Mutating a nanobody against a DUF960 protein

A tyrosine ends the target chain, its aromatic ring following directly after two glutamates. The target is a DUF960 domain-containing protein from Vagococcus, and the binder was a nanobody modelled against this tail and the surface beside it. All structures and outcomes here were computed from predicted complexes, not measured.

Target sequence: MFDRQNQYYVTKGVQEAVPYQLQYFCWQLILQRAKENDPTMDYLQIIEFDVDTEHELLTIVHRQEKPEVKQIYHLHLFEEYRSLSVKKIWAIDDGQAQTMLLPEEY

Starting nanobody: EVQLLESGGGEVQPGGSLRLSCAASGFTFSDYRMSWYRQAPGKQREWVSTISRGGIADYAESVKGRFTISRDNAKNTLYLQMSSLRAEDTAVYYCAAFFLDLGTRERSNYWGQGTLVTVKP

Computed backbone of the complex, before any changes:
């Protein structure tokens, strides 16, 4: 599941709404969870963003629902991240490909 | 019994157009993400396009601007309109259906038998 040797895709919606550097960071979080051989890895990975421009903070919650696992990251809101325009993205493993998408694109 | 039956393949000159259809039965079509894949002789199968349950489309870079995916949930049919066809588009085209049950996390994947598209040099 989320095997590095499989095909990885990012939808047009994610390409437009999430800066590439942040897409890459999110993939690394997902791949790291998969690499740790977590027997509880969910086919649906959820990443949520909270942008605080006043304090220049980006909070990322990387979670899954089955079973529930959550990791929270507090990052500086780098200039290249300011074009982020969505609060949630998904990554799914459909058995053929791994796709990063907006929930409405499912 | 689940079936995905592709049709509309054939021979066409470079720059020509074809419309592929995929008739689906045996499952709730509107619940599934639907995709086209293709496989040229001697090559691995490659993703072409996917359309979400709600009709949001995405494409491989090699076909963007030339191919249009669409679905008719009332007719349980997936389409691929292909235009500006090139020799490298020659392949067997497969319809695929994917469902992830958000409650149980069970996955379902179904594949058609394919329809051949040949773009003559």
């Amino acid at each position: 599941m989320f095997d590095r040797q499989n095909q990885y895709y990012v939808t047009k919606g994610v390409q437009e709404a999430v800066p590439y550097q942040l897409q890459y960071f999110c993939w690394q979080l997902i791949l790291q969870r998969a690499k740790e051989n977590d027997p509880t890895m969910d086919y649906l990975q959820i990443i949520e963003f909270d942008v605080d421009t006043e304090h220049e903070l980006l909070t990322i919650v990387h979670r899954q629902e089955k079973p529930e696992v959550k990791q929270i990251y507090h990052l500086h809101l780098f200039e290249e991240y300011r074009s982020l325009s969505v609060k949630k993205i998904w990554a799914i493993d459909d058995g053929q490909a791994q796709t990063m998408l907006l929930p409405e694109e499912y | 019994e689940v079936q995905l039956l592709e049709s509309g393949g054939g021979e066409v000159q470079p720059g020509g157009s074809l419309r592929l259809s995929c008739a689906a039965s045996g499952f709730t079509f509107s619940d599934y993400r639907m995709s086209w894949y293709r496989q040229a002789p001697g090559k691995q199968r490659e993703w072409v396009s996917t359309i979400s349950r709600g009709g949001i489309a995405d494409y491989a870079e090699s076909v963007k601007g030339r191919f249009t995916i669409s679905r008719d949930n009332a007719k349980n049919t997936l389409y691929l309109q292909m235009s500006s066809l090139r020799a490298e588009d020659t392949a067997v085209y497969y319809c695929a259906a994917f469902f992830l049950d958000l409650g149980t996390r069970e996955r379902s994947n179904y594949w058609g038998q394919g329809t051949l598209v040949t773009v003559k040099p």

Numbering runs sequentially along each chain, with no antibody scheme. At the start, the binder's CDR1 and CDR2 loops met target Glu105 and Tyr106, while CDR3 reached from Tyr106 to target Tyr43, Glu65, Asp93 and Asp94. Each trial mutated the baseline, meaning the best design so far, and was compared with it.

Trial 1 made Leu102Arg/Gly103Gln/Asn109Arg in CDR3. Leu102 had rested on target Trp90 and Tyr106, the Gly103 backbone had hydrogen-bonded to target Lys66, and Asn109 to the backbone of target Asp94. With these mutations, the predicted complex seemed more tightly bound, and it became the baseline. Arg102 lay against target Leu44 and Trp90 and formed a salt bridge with Glu65, Arg109 paired with target Asp94, and Gln103 only grazed Lys66. Binder Leu100 gained contact with target Leu44, while binder Arg105 stopped packing on Leu44 and Asp42. Positive charges plausibly suited this acidic surface, though no mutation was isolated.

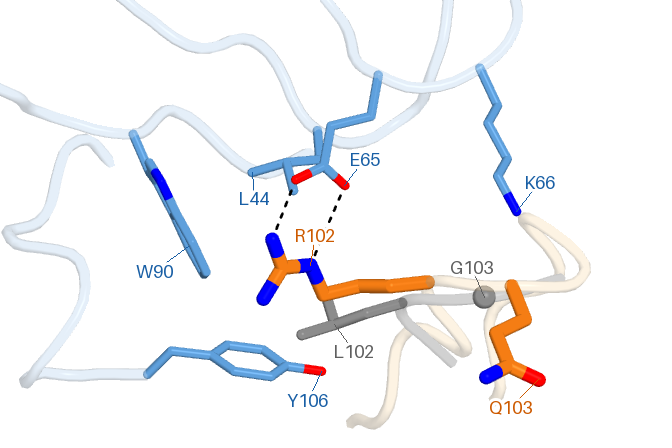
Leu102Arg and Gly103Gln, with old side chains gray and new ones orange, beside target Leu44, Glu65, Lys66, Trp90 and Tyr106 in blue. Here and below, any dashes link polar atoms that lie close in one sampled model; the description keeps to bonds found in a majority of the models.

Trial 2 made Phe99Arg/Arg105Gly, also in CDR3. Phe99 had brushed target Tyr106, while Arg105 had formed salt bridges with target Asp42 and Glu65 and leaned on Lys66. The pair was predicted to make a better binder and was carried forward. Both new residues touched the target only lightly. Binder Tyr37 gained a hydrogen bond to target Asp94, and binder Ile56 lost contact with target Glu104. Arg105 may have been dispensable once Arg102 engaged Glu65, but the contacts do not clearly explain the gain.

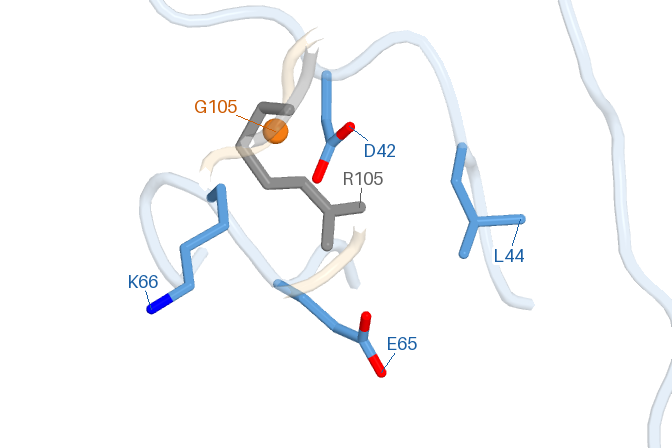
Arg105Gly beside target Asp42, Leu44, Glu65 and Lys66.

Trial 3 made Phe98Ser/Arg102Gly. Phe98, in CDR3, had nestled among target Ile92, Asp93, Asp94 and Tyr106, and Arg102 had engaged target Leu44, Trp90 and Glu65. In the prediction, the mutations appeared to compromise binding severely and were dropped. The binder could not be placed reliably, probably because two large packing side chains had gone.

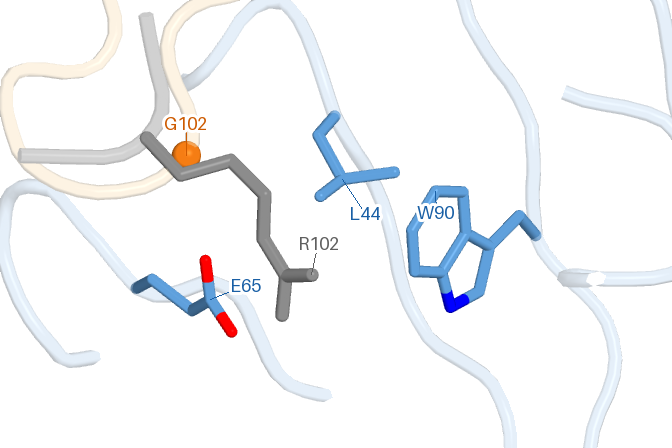
Arg102Gly, laid onto the baseline pose, beside target Leu44, Glu65 and Trp90.

Trial 4 made Arg99Leu/Gly105Pro. Arg99 had skimmed target Tyr106, and Gly105 target Asp42, Tyr43 and Lys66. The variant was predicted to associate far less readily than the baseline, which stayed. No dependable complex emerged. Such faint contacts cannot explain this, although proline may have forbidden a backbone shape that glycine allowed.

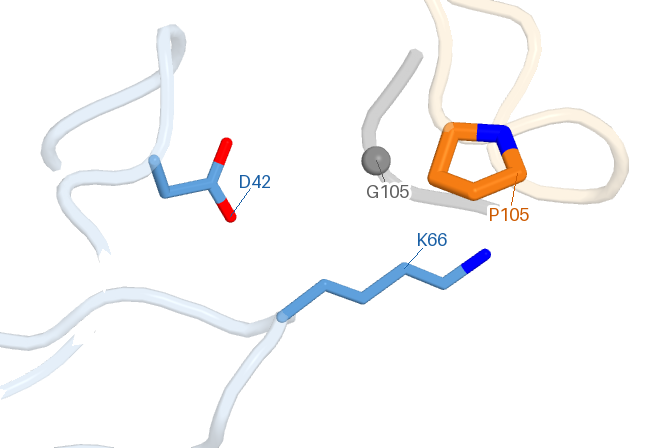
Gly105Pro beside target Asp42 and Lys66.

Trial 5 made Gly54Arg in CDR2, where the glycine had no consistent target contact. With it, the modelled complex seemed about as tightly bound, and the baseline was kept. The arginine just reached target Glu104, suggesting that a positive charge adds little when it merely lies near an acid.

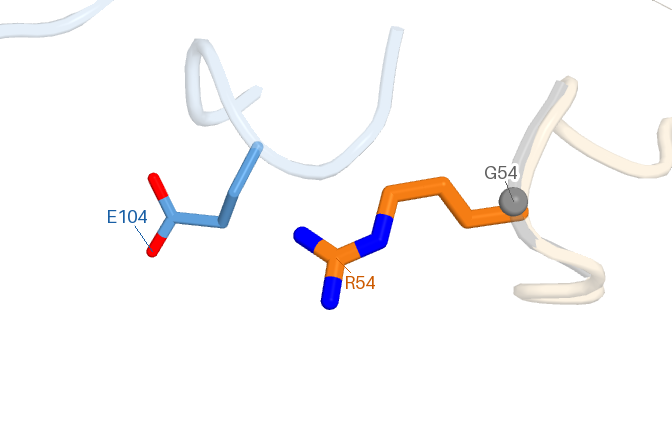
Gly54Arg beside target Glu104.

Trial 6 made Phe98Ser alone, replacing the ring that lay against target Ile92, Asp93, Asp94 and Tyr106. It was predicted to leave a far poorer binder and was discarded. The nanobody had no well-defined position on the target. A small, polar serine presumably could not fill the space between Ile92 and Tyr106, and this mutation alone could have accounted for trial 3.

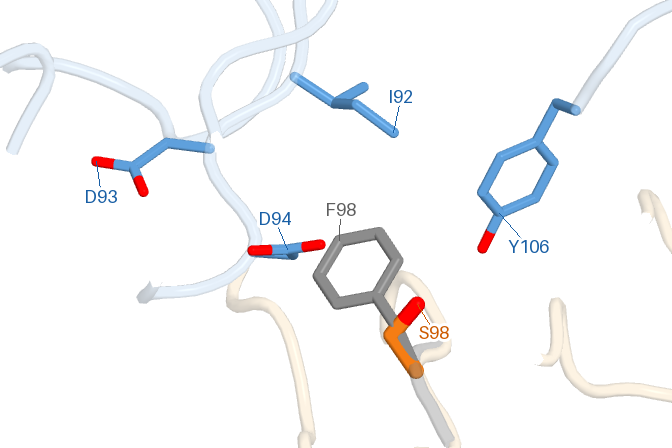
Phe98Ser, laid onto the baseline pose, among target Ile92, Asp93, Asp94 and Tyr106.

Trial 7 made Arg33Asp/Arg107Lys. Arg33, in CDR1, had lain against target Ile92 and Tyr106 and hydrogen-bonded to the Glu105 backbone. Arg107, in CDR3, had touched target Tyr43 and Asp94 and held Asp93 through a salt bridge and a hydrogen bond to its backbone. Computed binding appeared to suffer greatly, so the baseline stood. No trustworthy arrangement was found. Aspartate may have been repelled by the acidic tail, and lysine, though positive, lacks arginine's broad hydrogen-bonding group.

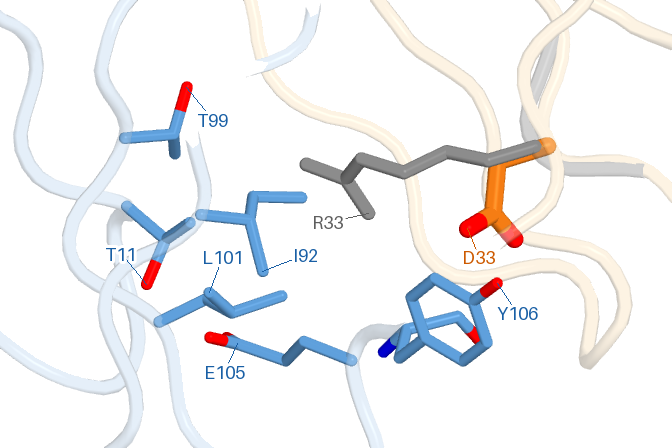
Arg33Asp, laid onto the baseline pose, near target Ile92, Glu105 and Tyr106.

Trial 8 made Thr104Gly at a CDR3 position that had only brushed target Lys66. The variant was predicted to associate less readily and was not kept. Glycine brushed Lys66 too, so the contacts offer no explanation. Threonine's branched side chain may have helped to steady the loop.

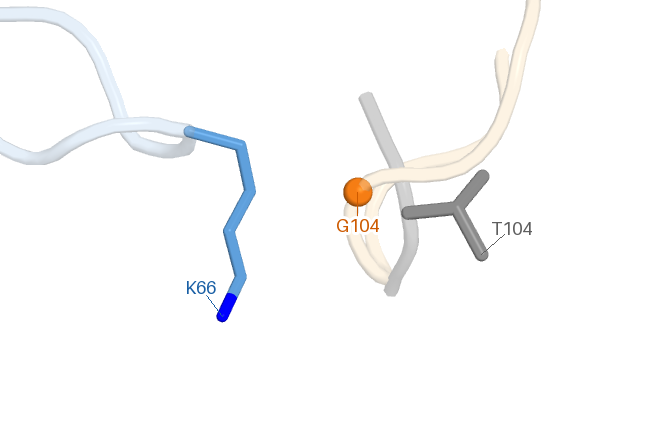
Thr104Gly beside target Lys66.

Trial 9 made Gly105Glu/Arg107Phe. Gly105 had lightly touched target Asp42, Tyr43 and Lys66, and Arg107 had paired with target Asp93. With both mutations, the predicted complex seemed much more loosely bound, and they were set aside. Its geometry was uncertain. Phenylalanine cannot form a salt bridge, and glutamate would bring a like charge toward Asp42, so either could have been responsible.

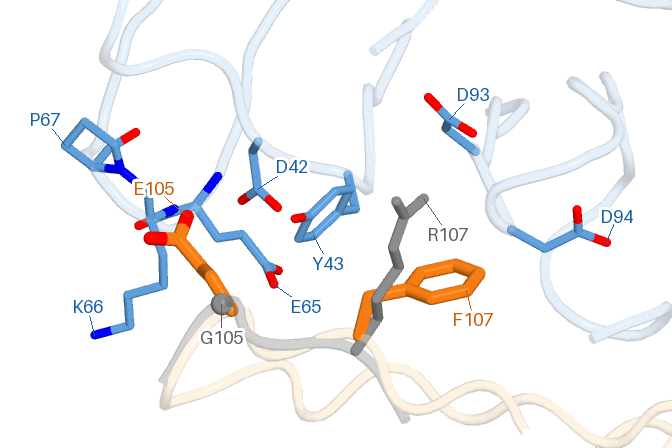
Gly105Glu and Arg107Phe, laid onto the baseline pose, near target Asp42, Tyr43, Lys66, Asp93 and Asp94.

Trial 10 made Arg102Leu/Glu106Asp. Arg102 had spanned target Leu44, Trp90 and Glu65, while binder Glu106 had grazed target Tyr43. Against the baseline, this was predicted to give a much poorer binder, and it was dropped. Leu102 kept only Trp90, and Asp106 made no lasting contact. Binder Ser52 also lost target Tyr106, and binder Leu100 lost target Tyr43. Leucine's lack of reach and charge is a likely cause, though Asp106 may have contributed.

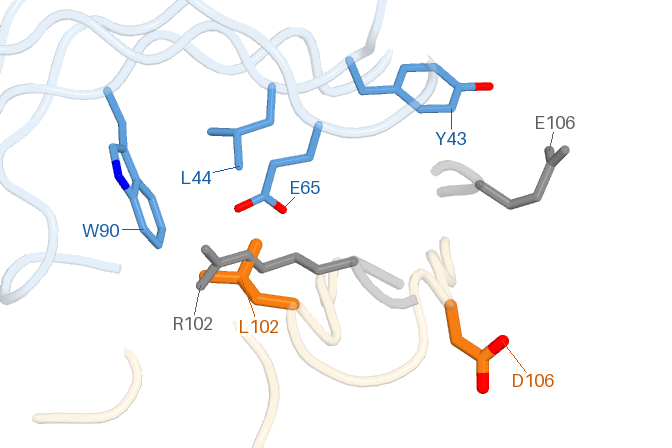
Arg102Leu and Glu106Asp beside target Tyr43, Leu44, Glu65 and Trp90.

Trial 11 made Leu100Pro/Arg109Ala. Leu100 had pressed against target Tyr43 and Leu44, with its backbone hydrogen-bonded to Tyr106. Arg109, in this baseline, had rested on target Gly95. The pair appeared to weaken modelled binding sharply and was rejected. No reliable placement resulted. Proline restricts the backbone and has no amide hydrogen to donate, which may have broken the link to Tyr106, while alanine offers little packing surface.

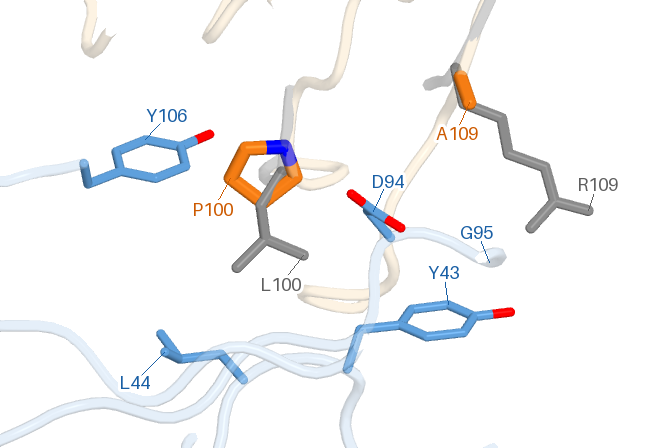
Leu100Pro and Arg109Ala, laid onto the baseline pose, near target Tyr43, Leu44, Asp94, Gly95 and Tyr106.

Trial 12 made Ile56Asn/Phe98Met/Thr104Trp. Ile56, in CDR2, had leaned on target Glu105, Phe98 had sat by target Ile92 and Tyr106, and Thr104 had skimmed target Lys66. The variant was expected to associate far less readily, leaving the baseline unchanged. Its contacts could not be established. Flexible methionine may be a poor substitute for a flat ring, but the other mutations could equally have mattered.

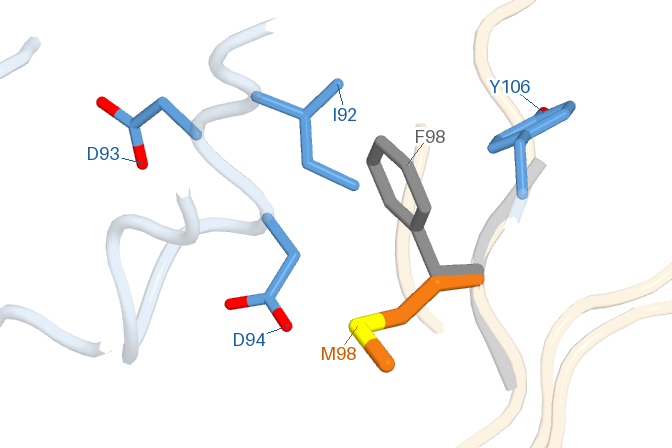
Phe98Met, laid onto the baseline pose, among target Ile92, Asp93, Asp94 and Tyr106.

Trial 13 made Arg33Ser/Ser52Phe/Leu100Arg. All three original residues had contacted target Tyr106, with Arg33 and Ser52 also meeting target Glu105, and Leu100 target Tyr43 and Leu44. With these mutations, the computed complex seemed far looser, and none was kept. The binder found no settled position. Shrinking one side chain, enlarging another and charging a third probably spoiled the fit around the target's tail.

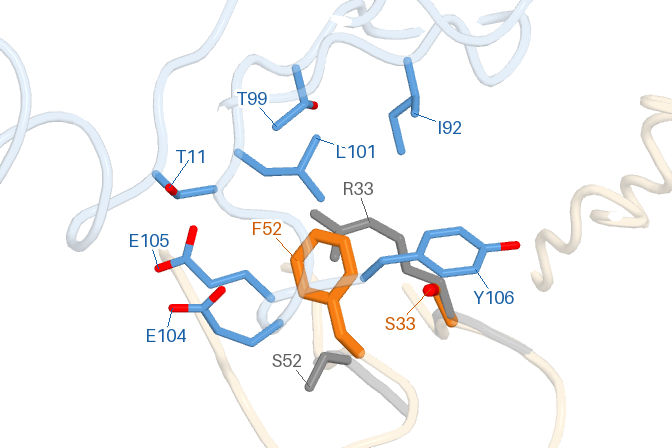
Ser52Phe and Arg33Ser, laid onto the baseline pose, near target Ile92, Glu104, Glu105 and Tyr106.

Trial 14 made Arg33Ile/Arg107Tyr. The arginines had hydrogen-bonded to the backbones of target Glu105 and Asp93, respectively. The result was predicted to be a far poorer binder and was discarded. No convincing complex formed in the model. Both replacements are bulky but uncharged, which suggests that bulk could not stand in for at least one of the arginines.

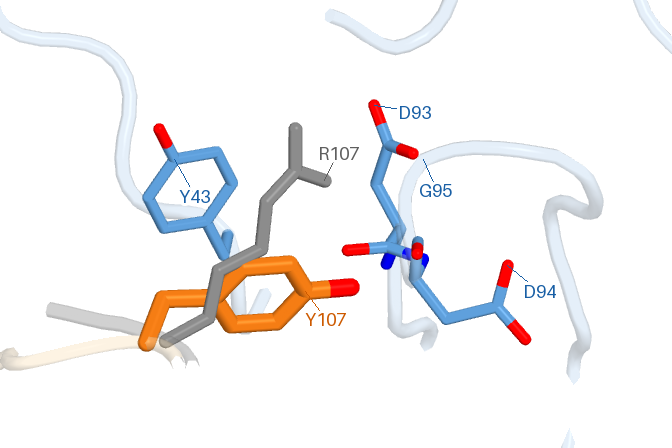
Arg107Tyr, laid onto the baseline pose, near target Tyr43, Asp93, Asp94 and Gly95.

Trial 15 made Arg53Val/Gly105Gln/Arg107Trp. Arg53, in CDR2, had lain against target Tyr106, their backbones hydrogen-bonded. Gly105 had grazed target Asp42, Tyr43 and Lys66, and Arg107 had gripped target Asp93. In the prediction, binding appeared badly compromised, and the baseline remained. The binding geometry was unresolved. Losing the Asp93 salt bridge was again a plausible cause, inseparable from the other changes.

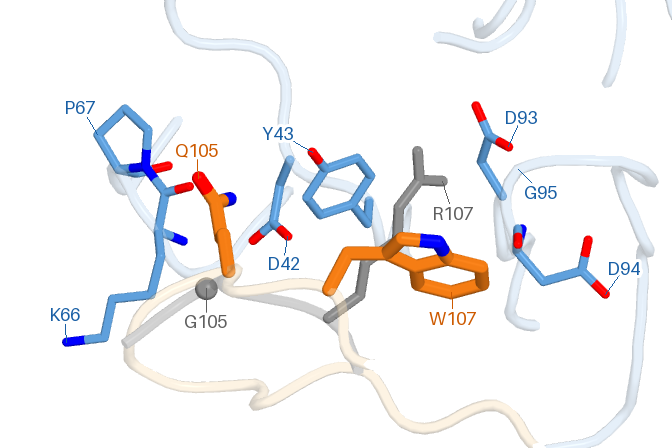
Arg107Trp and Gly105Gln, laid onto the baseline pose, near target Asp42, Tyr43, Lys66, Asp93 and Asp94.

Trial 16 made Arg102Tyr/Arg109Tyr. Arg102 had lain along target Leu44 and Trp90 while pairing with Glu65, and Arg109 had touched target Gly95. The variant was predicted to associate much less readily and was dropped. It could not be positioned with confidence. Rigid, neutral rings probably matched this acidic region less well than flexible, positive side chains.

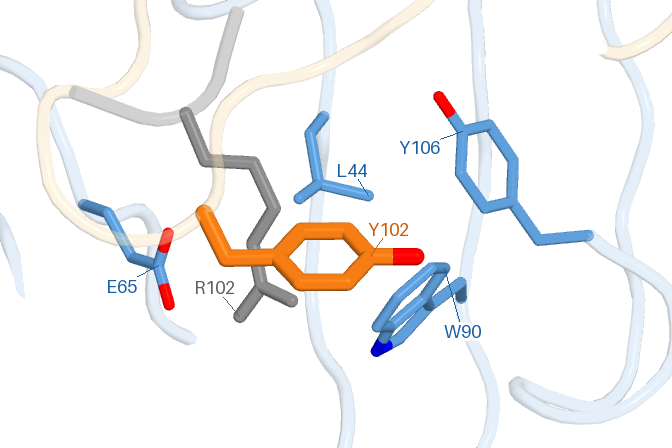
Arg102Tyr beside target Leu44, Glu65, Trp90 and Tyr106.

Trial 17 made Arg102Pro alone, at the same contact with target Leu44, Trp90 and Glu65. With proline, the modelled complex seemed far more loosely bound, so arginine stayed. No clear binding mode remained. This isolated position 102 as sensitive, although the cause could have been lost charge, lost packing or a distorted backbone.

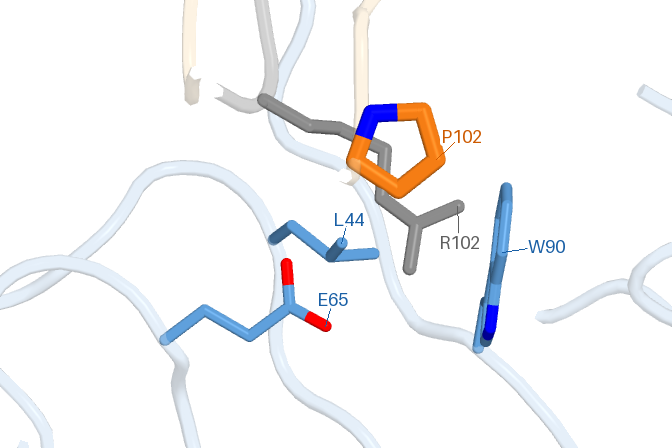
Arg102Pro beside target Leu44, Glu65 and Trp90.

Trial 18 made Gln103Gly, restoring the starting residue where glutamine had only grazed target Lys66. It was predicted to give a better binder and became the baseline. Glycine also just grazed Lys66, but binder Leu100 gained contact with target Ile92. A more flexible backbone may have let CDR3 settle closer. The result suggests that Gln103 had been a passenger in trial 1, carried along by the accompanying mutations.

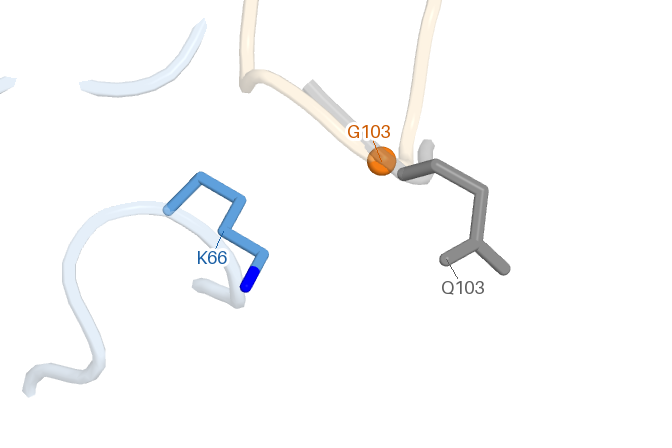
Gln103Gly beside target Lys66.

Trial 19 made Asp58Asn/Arg107Tyr. Asp58, in CDR2, had touched target Thr11 and hydrogen-bonded to the Lys12 backbone, while Arg107 had rested on target Tyr43 and paired with Asp93. Predicted binding appeared to fall steeply, and the pair was rejected. The model gave no dependable contacts. Tyrosine could not preserve the salt bridge, and asparagine may have accepted the backbone hydrogen bond less well.

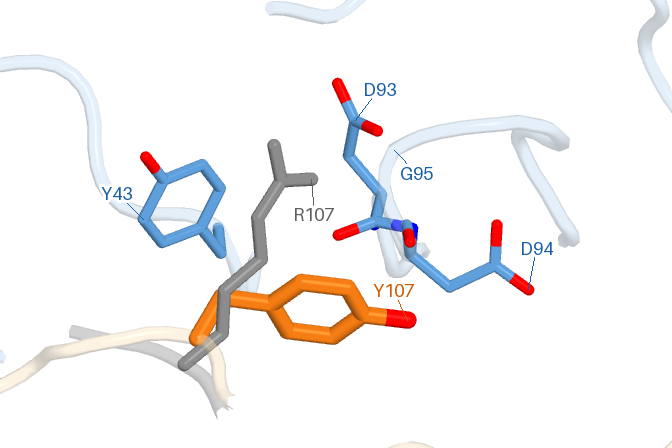
Arg107Tyr, laid onto the baseline pose, near target Tyr43, Asp93, Asp94 and Gly95.

The best design overall came from trial 18. It differed from the start by Phe99Arg/Leu102Arg/Arg105Gly/Asn109Arg, all in CDR3, and was predicted to bind far better, with a confidently modelled interface.

Final nanobody: EVQLLESGGGEVQPGGSLRLSCAASGFTFSDYRMSWYRQAPGKQREWVSTISRGGIADYAESVKGRFTISRDNAKNTLYLQMSSLRAEDTAVYYCAAFRLDRGTGERSRYWGQGTLVTVKP

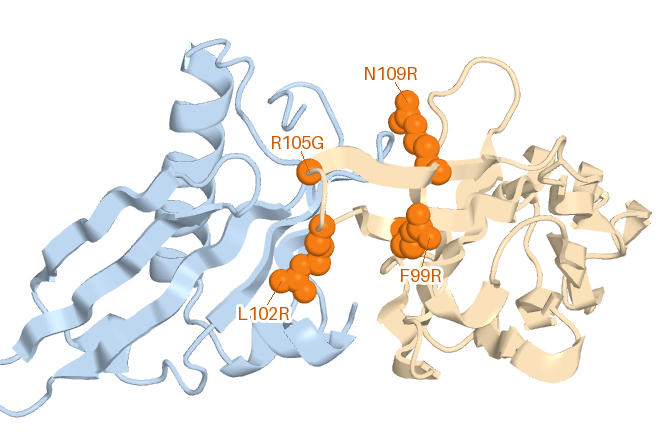
The whole final complex, with the target pale blue, the binder pale orange and the side chains that differ from the start as orange spheres.

The predictions favored a binder that surrounds target Tyr106 and Ile92 and places arginines against the neighboring acids. On the binder, that meant an aromatic Phe98, a nonpolar Leu100, and an Arg102 long enough to lie along target Leu44 and Trp90 while reaching Glu65. Single mutations showed that positions 98 and 102 were sensitive. Support for Leu100, for Arg33 at the target's tail, for Arg107 at target Asp93 and for Arg109 at target Gly95 came only from contacts and combined mutations. Binder Ser52, Arg53 and Ile56 also lined the tail, and Asp58 held the backbone of target Lys12. In the framework, Tyr37 and Trp111 met target Gln96, and Trp47 met target Tyr9.

At the lightly contacting binder positions 103 to 105, the predictions favored glycine, threonine and glycine, perhaps for loop shape. They disfavored serine at 98, along with every variant that replaced Arg33, Arg102 or Arg107 or put a proline into CDR3. Positive charge was not favored everywhere: an arginine at 54 made no clear difference, and the one at 105 could be given up.